# Interface mutations in a minibinder designed against PatD

The binder covers a helical surface of the cyanobacterial heterocyst frequency control protein PatD, where an exposed patch of leucine, methionine, alanine and phenylalanine is bordered by charged and polar side chains. All structures and effects described here come from structure prediction, with no measurement of binding.

Target sequence: MTDANNDPTAVELLTQFVELLTGVQHCAQAAQVDGRSLQQQFLQAQQLYQTQLLPTLMATPSAERLLSYQTEINRALRLLGMDVAFLQSAKNSLTLQKRQAQMQKQLQTLLEFCQGLQVAMDE

Starting minibinder, 88 residues: MTIMEVLSYLNGMFAPEFKEEKDVFAMALKLLKKNGSVSEELVDKLIDFSESVIIAMDAAGRPDEAAILAQLEKDKKELLEQIEKEAQ

Predicted structure:
Amino acid sequence: MTDANNDPTAVELLTQFVELLTGVQHCAQAAQVDGRSLQQQFLQAQQLYQTQLLPTLMATPSAERLLSYQTEINRALRLLGMDVAFLQSAKNSLTLQKRQAQMQKQLQTLLEFCQGLQVAMDE
Amino acid sequence: MTIMEVLSYLNGMFAPEFKEEKDVFAMALKLLKKNGSVSEELVDKLIDFSESVIIAMDAAGRPDEAAILAQLEKDKKELLEQIEKEAQ
Repeated sequence: MTDANNDPTAVELLTQFVELLTGVQHCAQAAQVDGRSLQQQFLQAQQLYQTQLLPTLMATPSAERLLSYQTEINRALRLLGMDVAFLQSAKNSLTLQKRQAQMQKQLQTLLEFCQGLQVAMDE
Repeated sequence: MTIMEVLSYLNGMFAPEFKEEKDVFAMALKLLKKNGSVSEELVDKLIDFSESVIIAMDAAGRPDEAAILAQLEKDKKELLEQIEKEAQ
């Protein structure tokens, strides 16, 4: 009857998004990278953002103020998707280490945008 | 994923207005098909170039648009030079 709060909030969705990205990060740092698991975790994060978090942010009264974070997160997700793909093609340990480092940099950038978004939502 | 599968995936990511960049990417793909493999150096240049294209796709109206496009041209030139080196 009074279950209008059953839908996840933007804060709850952002928390879930960050958790999925942290999972991608841990999978990518493993000594033996499971490429299928890495790709599946990335796809889960991307789908949560595109189908749940982004529409929820766009429906808030502060949507216009948050647009720059949306743009930066979408770009960072594309770059991360590229990194996930190239990591899976690495055939030696030096190449793998270089691609892991690049992906970690992209993940850090994306997580920083998520933190900025969290702060901006609290304003 | 093989490098061929990665390049096919990325070819679908680039916006249609980046025709020259798609052509450069196609040159790299042609080299891979001819040689059966590509060097780590060429893959590094492909990564740099692909990042620059993705960033450039959202550059319109940004205050750093000119710098973004300049970086793309630099990465494109370096990739073309590497492709030519390995084609010889």

In the starting model, the binder's first and third helices lie across PatD Leu79, Met82, Ala85 and Phe86. Around this patch, binder Asp44, Asp58 and Arg62 form salt bridges with PatD Lys98, Arg78 and Glu72, respectively. Every mutation is in the binder, and each mutant is compared with the template, the best design up to that point.

## 1. Met1Leu

Met1Leu is predicted to be very harmful. The N-terminal methionine rests against PatD Ala85 and Gln88, whereas the mutant cannot be placed on the target with confidence. Leucine is also hydrophobic, so the site may depend on methionine's longer, unbranched shape. The starting design remains the template.

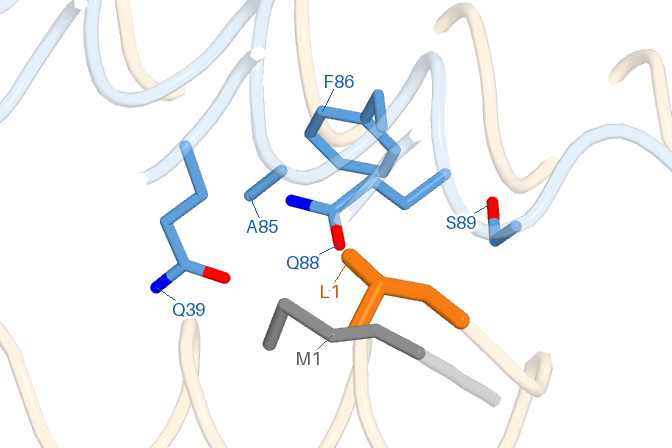
Met1Leu laid onto the template's pose near PatD Ala85 and Gln88, with the old side chain in gray, the new one in orange and target residues in blue. Only one of the repeated predictions is pictured each time, with dashes for its possible hydrogen bonds; the text goes by what most predictions agree on, which may be fewer bonds.

## 2. Ile3Thr

Ile3Thr is expected to reduce affinity. Ile3, early in the first helix, touches the ring of PatD Phe86. The mutant has no reliable pose, but a smaller side chain bearing a hydroxyl would plausibly cover that ring less well, and threonine is not adopted.

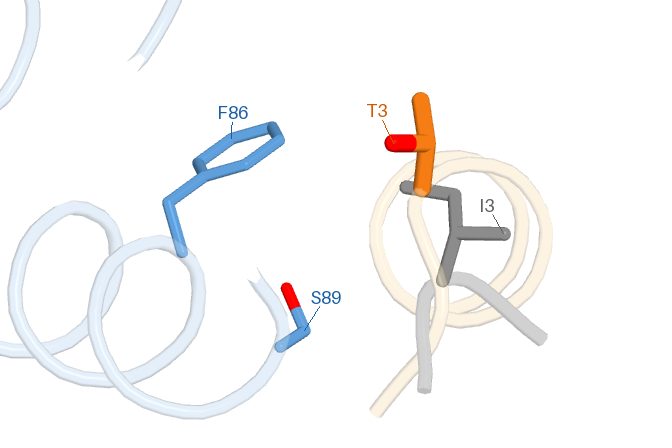
Ile3Thr beside PatD Phe86 and Ser89.

## 3. Ile54Met

Ile54Met is predicted to diminish binding sharply. From the third helix, Ile54 fits against PatD Arg78, Leu79 and Met82; with methionine, the binder's placement becomes uncertain. A flexible chain may be a poor substitute for the compact, branched isoleucine, which is retained.

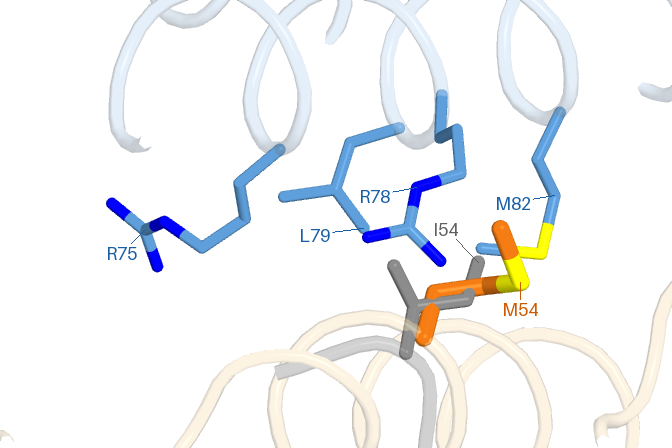
Ile54Met among PatD Arg75, Arg78, Leu79 and Met82.

## 4. Ser50Ala/Ile54Phe

The double mutant Ser50Ala/Ile54Phe is predicted to be harmful and is set aside. The original residues lie a helical turn apart, and both touch PatD Met82. Phenylalanine might crowd this surface, but the mutant yields no dependable pose, and the effect of the ring cannot be separated from the loss of the serine hydroxyl.

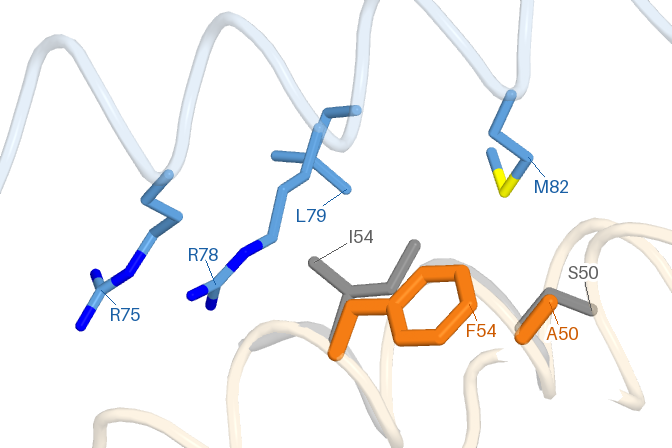
Ser50Ala/Ile54Phe laid onto the template's pose, with PatD Arg78, Leu79 and Met82.

## 5. Ser50Lys

A large reduction in affinity is expected from Ser50Lys. The small serine sits against PatD Met82, and no clear binding arrangement emerges with lysine. A long, charged side chain is probably hard to accommodate against the hydrophobic patch, where it would have to shed water. Ser50 stays.

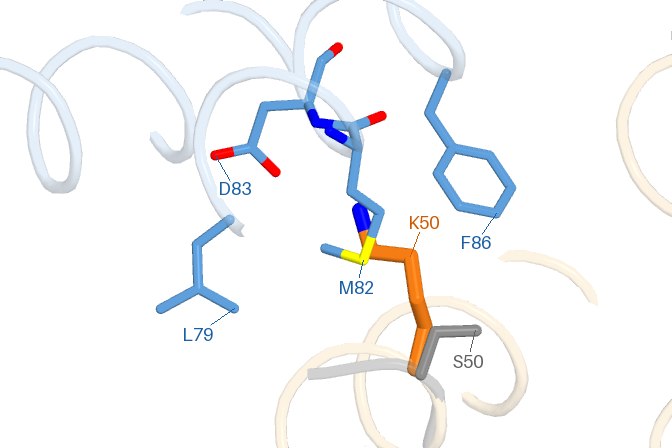
Ser50Lys superimposed on the template's pose, near PatD Leu79, Met82, Asp83 and Phe86.

## 6. Glu51Arg

Glu51Arg is predicted to boost binding. Glu51, in the third helix, lies against PatD Leu79 and Met82 but brings its negative charge close to PatD Asp83. Arginine preserves the packing, reaches PatD Gln102 and forms a salt bridge with Asp83, while binder Tyr9 gains a contact with PatD Gly81. Exchanging repulsion for attraction is the likely benefit. This mutant becomes the template.

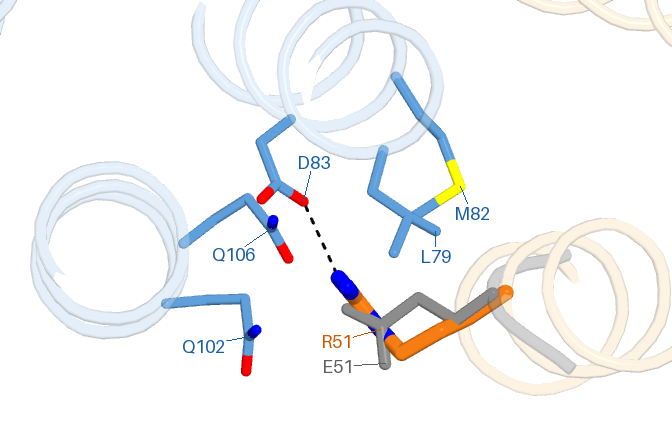
Glu51Arg with PatD Leu79, Met82, Asp83 and Gln102.

## 7. Asp44Lys

Asp44Lys is expected to reduce affinity greatly. Asp44, in the third helix, pairs with PatD Lys98, whereas the new lysine finds no lasting partner, and binder Val43 loses touch with PatD Phe86. A positive charge presumably suits this region poorly because the target already presents Lys98 and Arg99. The aspartate is kept.

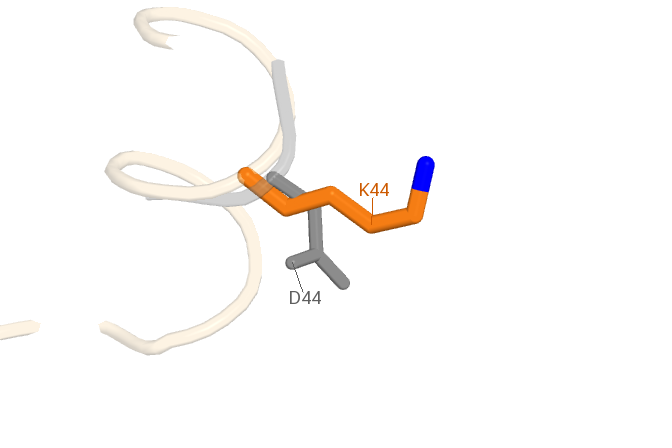
Asp44Lys with the template laid onto the mutant's pose, where no target residue is near enough to be drawn.

## 8. Met1Thr

Met1Thr is predicted to be strongly harmful and is not carried forward. Threonine does not maintain the contacts with PatD Ala85 and Gln88. Binder Tyr9 also leaves PatD Gly81 and Ala85, and binder Ile54 leaves PatD Met82. New contacts, from binder Leu7 to PatD Phe86 and binder Asp58 to PatD Arg75, do not compensate. Such widespread changes suggest that methionine helps to seat the whole binder.

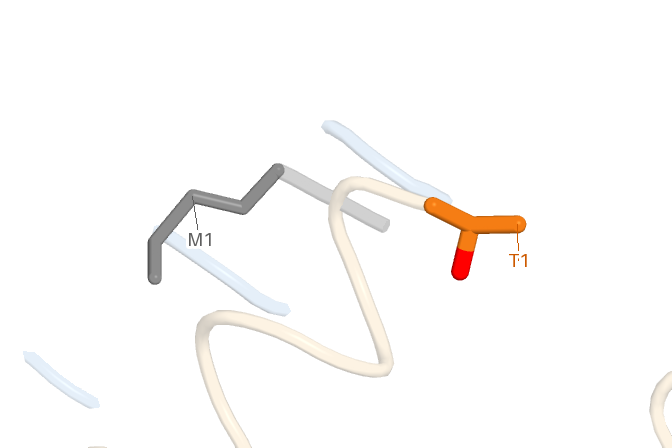
Met1Thr with the template laid onto the mutant's pose and no target residue close enough to show.

## 9. Arg62Tyr

Weaker binding is predicted for Arg62Tyr. In the template, this loop arginine sits near the like charge of PatD Arg75. Tyrosine removes that repulsion and both touches and hydrogen-bonds to PatD Glu72, so the contacts do not explain the result. Arg62 remains.

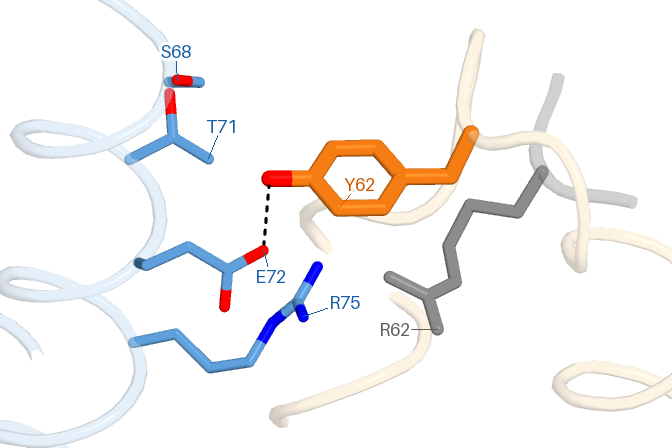
Arg62Tyr near PatD Ser68, Thr71, Glu72 and Arg75.

## 10. Ile3Met/Ile47Tyr

Ile3Met/Ile47Tyr is expected to enhance affinity. Both isoleucines contact PatD Phe86, as do their replacements. Tyr47, in the third helix, also extends over PatD Met82, Asp83, Arg99 and Gln102 and hydrogen-bonds to Asp83 and Gln102, while binder Arg51 loses its salt bridge to Asp83. A ring tipped with a hydroxyl seems well matched to this boundary between nonpolar and polar surface, although the gain belongs to the pair of mutations. Both enter the template.

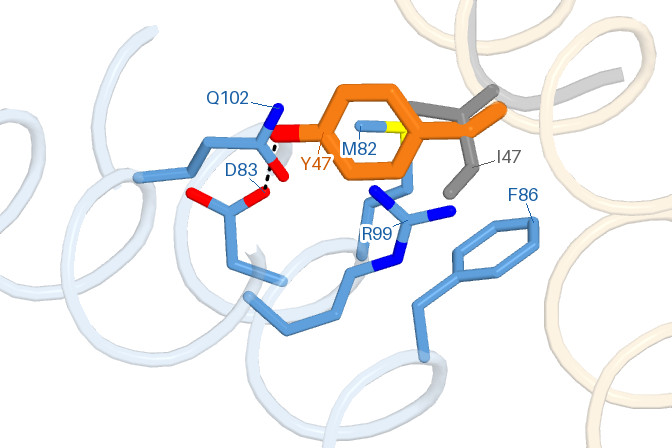
Ile47Tyr with PatD Met82, Asp83, Phe86, Arg99 and Gln102.

## 11. Ile54Val

Ile54Val is predicted to diminish binding. Valine, one carbon smaller, still meets PatD Arg78 and Leu79 but no longer reaches Met82. Added contacts from binder Ser50 to PatD Phe86 and binder Asp58 to PatD Arg75 do not offset the change. Alongside the methionine and phenylalanine mutants, this suggests that both the size and the shape of isoleucine matter. The template is unchanged.

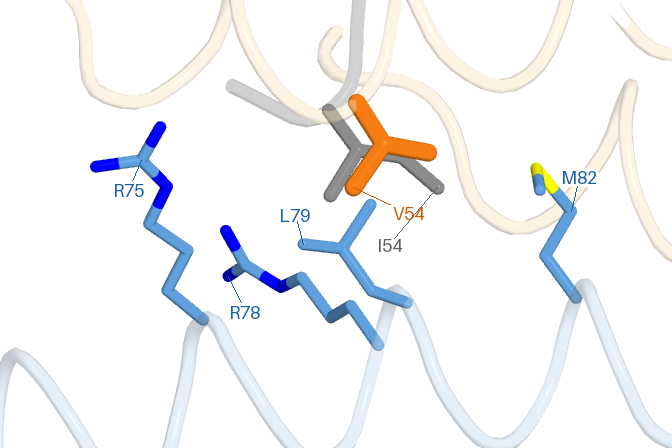
Ile54Val facing PatD Arg78, Leu79 and Met82.

## 12. Arg51Glu

Arg51Glu, which restores the starting residue, is predicted to be helpful. Either side chain now touches only PatD Met82, so the contacts do not show why glutamate is preferred. Arginine's earlier advantage may have lapsed when binder Tyr47 engaged PatD Asp83 and the salt bridge disappeared. The preference at a position can thus reverse as other residues change. Glu51 joins Met3 and Tyr47 in the template.

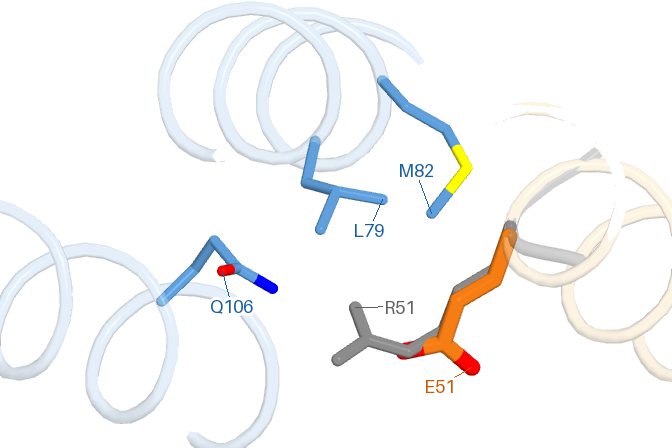
Arg51Glu beside PatD Leu79, Met82 and Gln106.

## 13. Glu51Ile

Glu51Ile is expected to reduce affinity substantially. Isoleucine keeps the contact with PatD Met82 and adds one with PatD Leu79, but binder Ile55 loses its own contact with Leu79. This exchange hardly accounts for so large an effect. The position may favor a flexible side chain with a charged tip, as both glutamate and arginine have. Glu51 is retained.

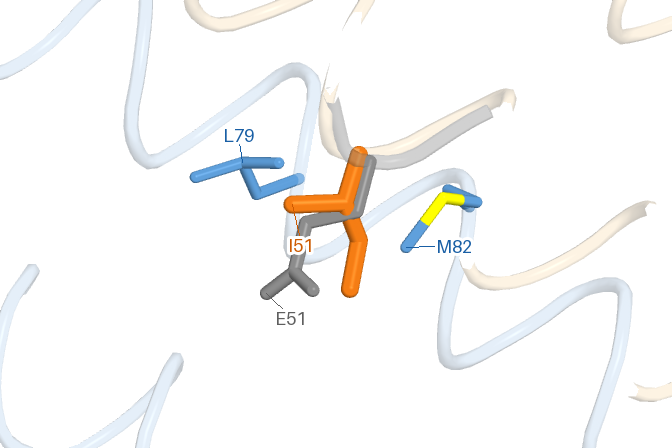
Glu51Ile against PatD Leu79 and Met82.

## 14. Tyr47Val

Tyr47Val is predicted to be harmful. Valine reaches only PatD Phe86, giving up tyrosine's contacts with Met82, Asp83 and Gln102, including the hydrogen bond to Asp83. Binder Tyr9 also loses PatD Gly81. Since binder Met3 is present in both designs, the comparison supports a contribution from Tyr47 itself, at least relative to valine. Tyrosine stays.

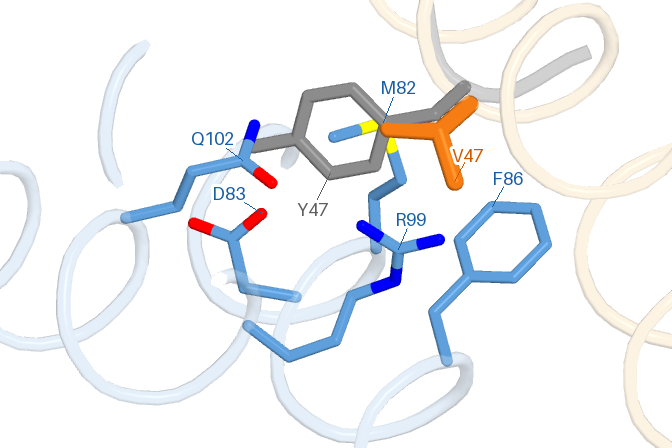
Tyr47Val with PatD Met82, Asp83, Phe86 and Gln102.

## 15. Tyr9Trp

For Tyr9Trp, the prediction is greatly diminished binding. Tyr9, in the first helix, lies over PatD Gly81 and Ala85, whose small size leaves room for a ring. Tryptophan only grazes PatD Phe42 and Gly81, suggesting that its larger ring system cannot settle into the same space. The mutation is dropped.

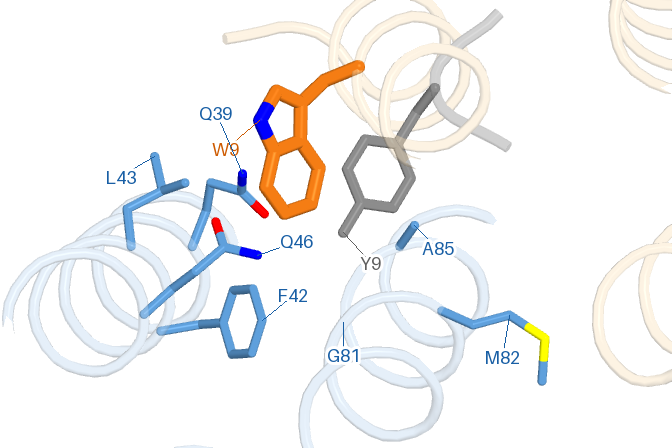
Tyr9Trp near PatD Phe42, Gly81 and Ala85.

## 16. Tyr9Asn/Met13Tyr

Tyr9Asn/Met13Tyr is predicted to be highly harmful. Asparagine gives up PatD Gly81 and Ala85 and makes no persistent contact in their place. One turn along the binder helix, Tyr13 keeps methionine's contact with PatD Arg78 and adds Gly81. The relocated ring apparently fails to replace the original, though either mutation could contribute to the loss. Neither is kept.

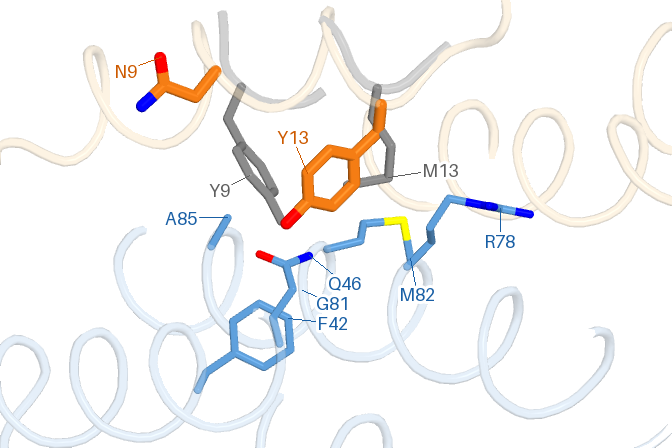
Tyr9Asn/Met13Tyr with PatD Arg78, Gly81, Met82 and Ala85.

## 17. Asp58Ser

Asp58Ser is predicted to be harmless, leaving binding about the same. The salt bridge from the third helix to PatD Arg78 gives way to hydrogen bonds with PatD Arg75, including one involving the backbone. One polar interaction appears to substitute for another. With no clear gain, the template keeps Asp58.

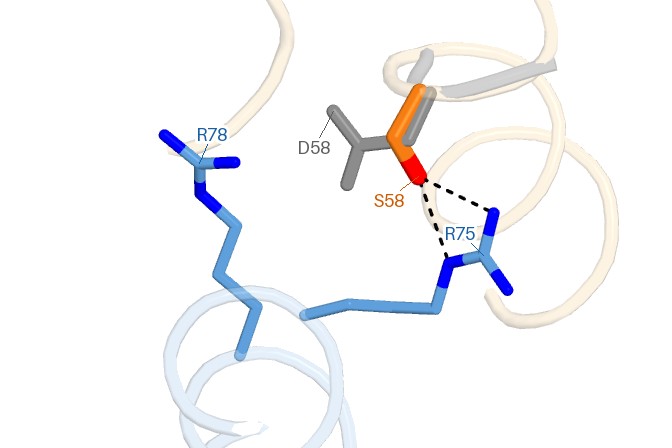
Asp58Ser beside PatD Arg75 and Arg78.

## The final design and what PatD wants from a binder

The best design in the series differs from the start by Ile3Met/Ile47Tyr and is predicted to bind far better.

Final sequence: MTMMEVLSYLNGMFAPEFKEEKDVFAMALKLLKKNGSVSEELVDKLYDFSESVIIAMDAAGRPDEAAILAQLEKDKKELLEQIEKEAQ

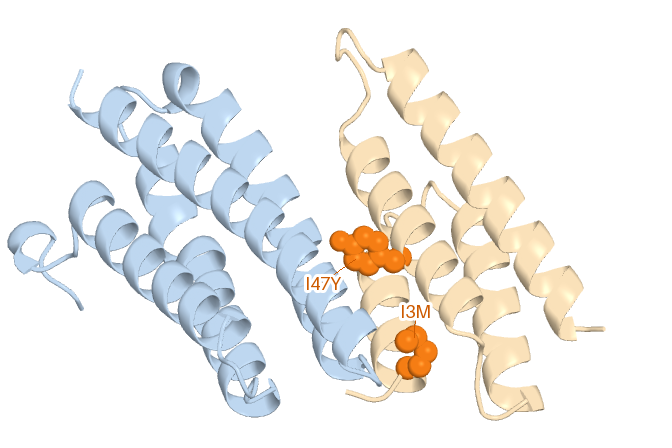
The final complex, with PatD in pale blue, the binder in pale orange and the Ile3Met/Ile47Tyr side chains as orange spheres.

The predictions favor closely fitted side chains over the target's hydrophobic patch. On the binder's third helix, these are Tyr47, spanning PatD Met82 and Phe86 while hydrogen-bonding to Asp83; the small Ser50 against PatD Met82; and Ile54 against PatD Arg78, Leu79 and Met82. Toward the binder's N-terminus, they favor an unbranched Met1 beside PatD Ala85 and Gln88, and Tyr9 over PatD Gly81 and Ala85. Binder Val6, Leu10 and Val43 also cover PatD Phe86 but are not varied here. Position 3 appears to prefer a hydrophobic residue, although Met3 is never tested alone and is absent from the final model's contacts.

At the border, the predictions favor an acidic residue at binder position 44, opposite PatD Lys98 and Arg99, and arginine over tyrosine at position 62, near PatD Glu72. Binder position 58 accepts aspartate or serine. Position 51 depends on its context, preferring arginine with Ile3 and Ile47 but glutamate with Met3 and Tyr47.

The models argue against lysine at binder positions 44 and 50, isoleucine at 51, valine at 47, and even seemingly conservative replacements of Met1, Tyr9 and Ile54. On this surface, preserving hydrophobic character is not enough to preserve predicted binding, and the shape of the side chain appears to matter as well.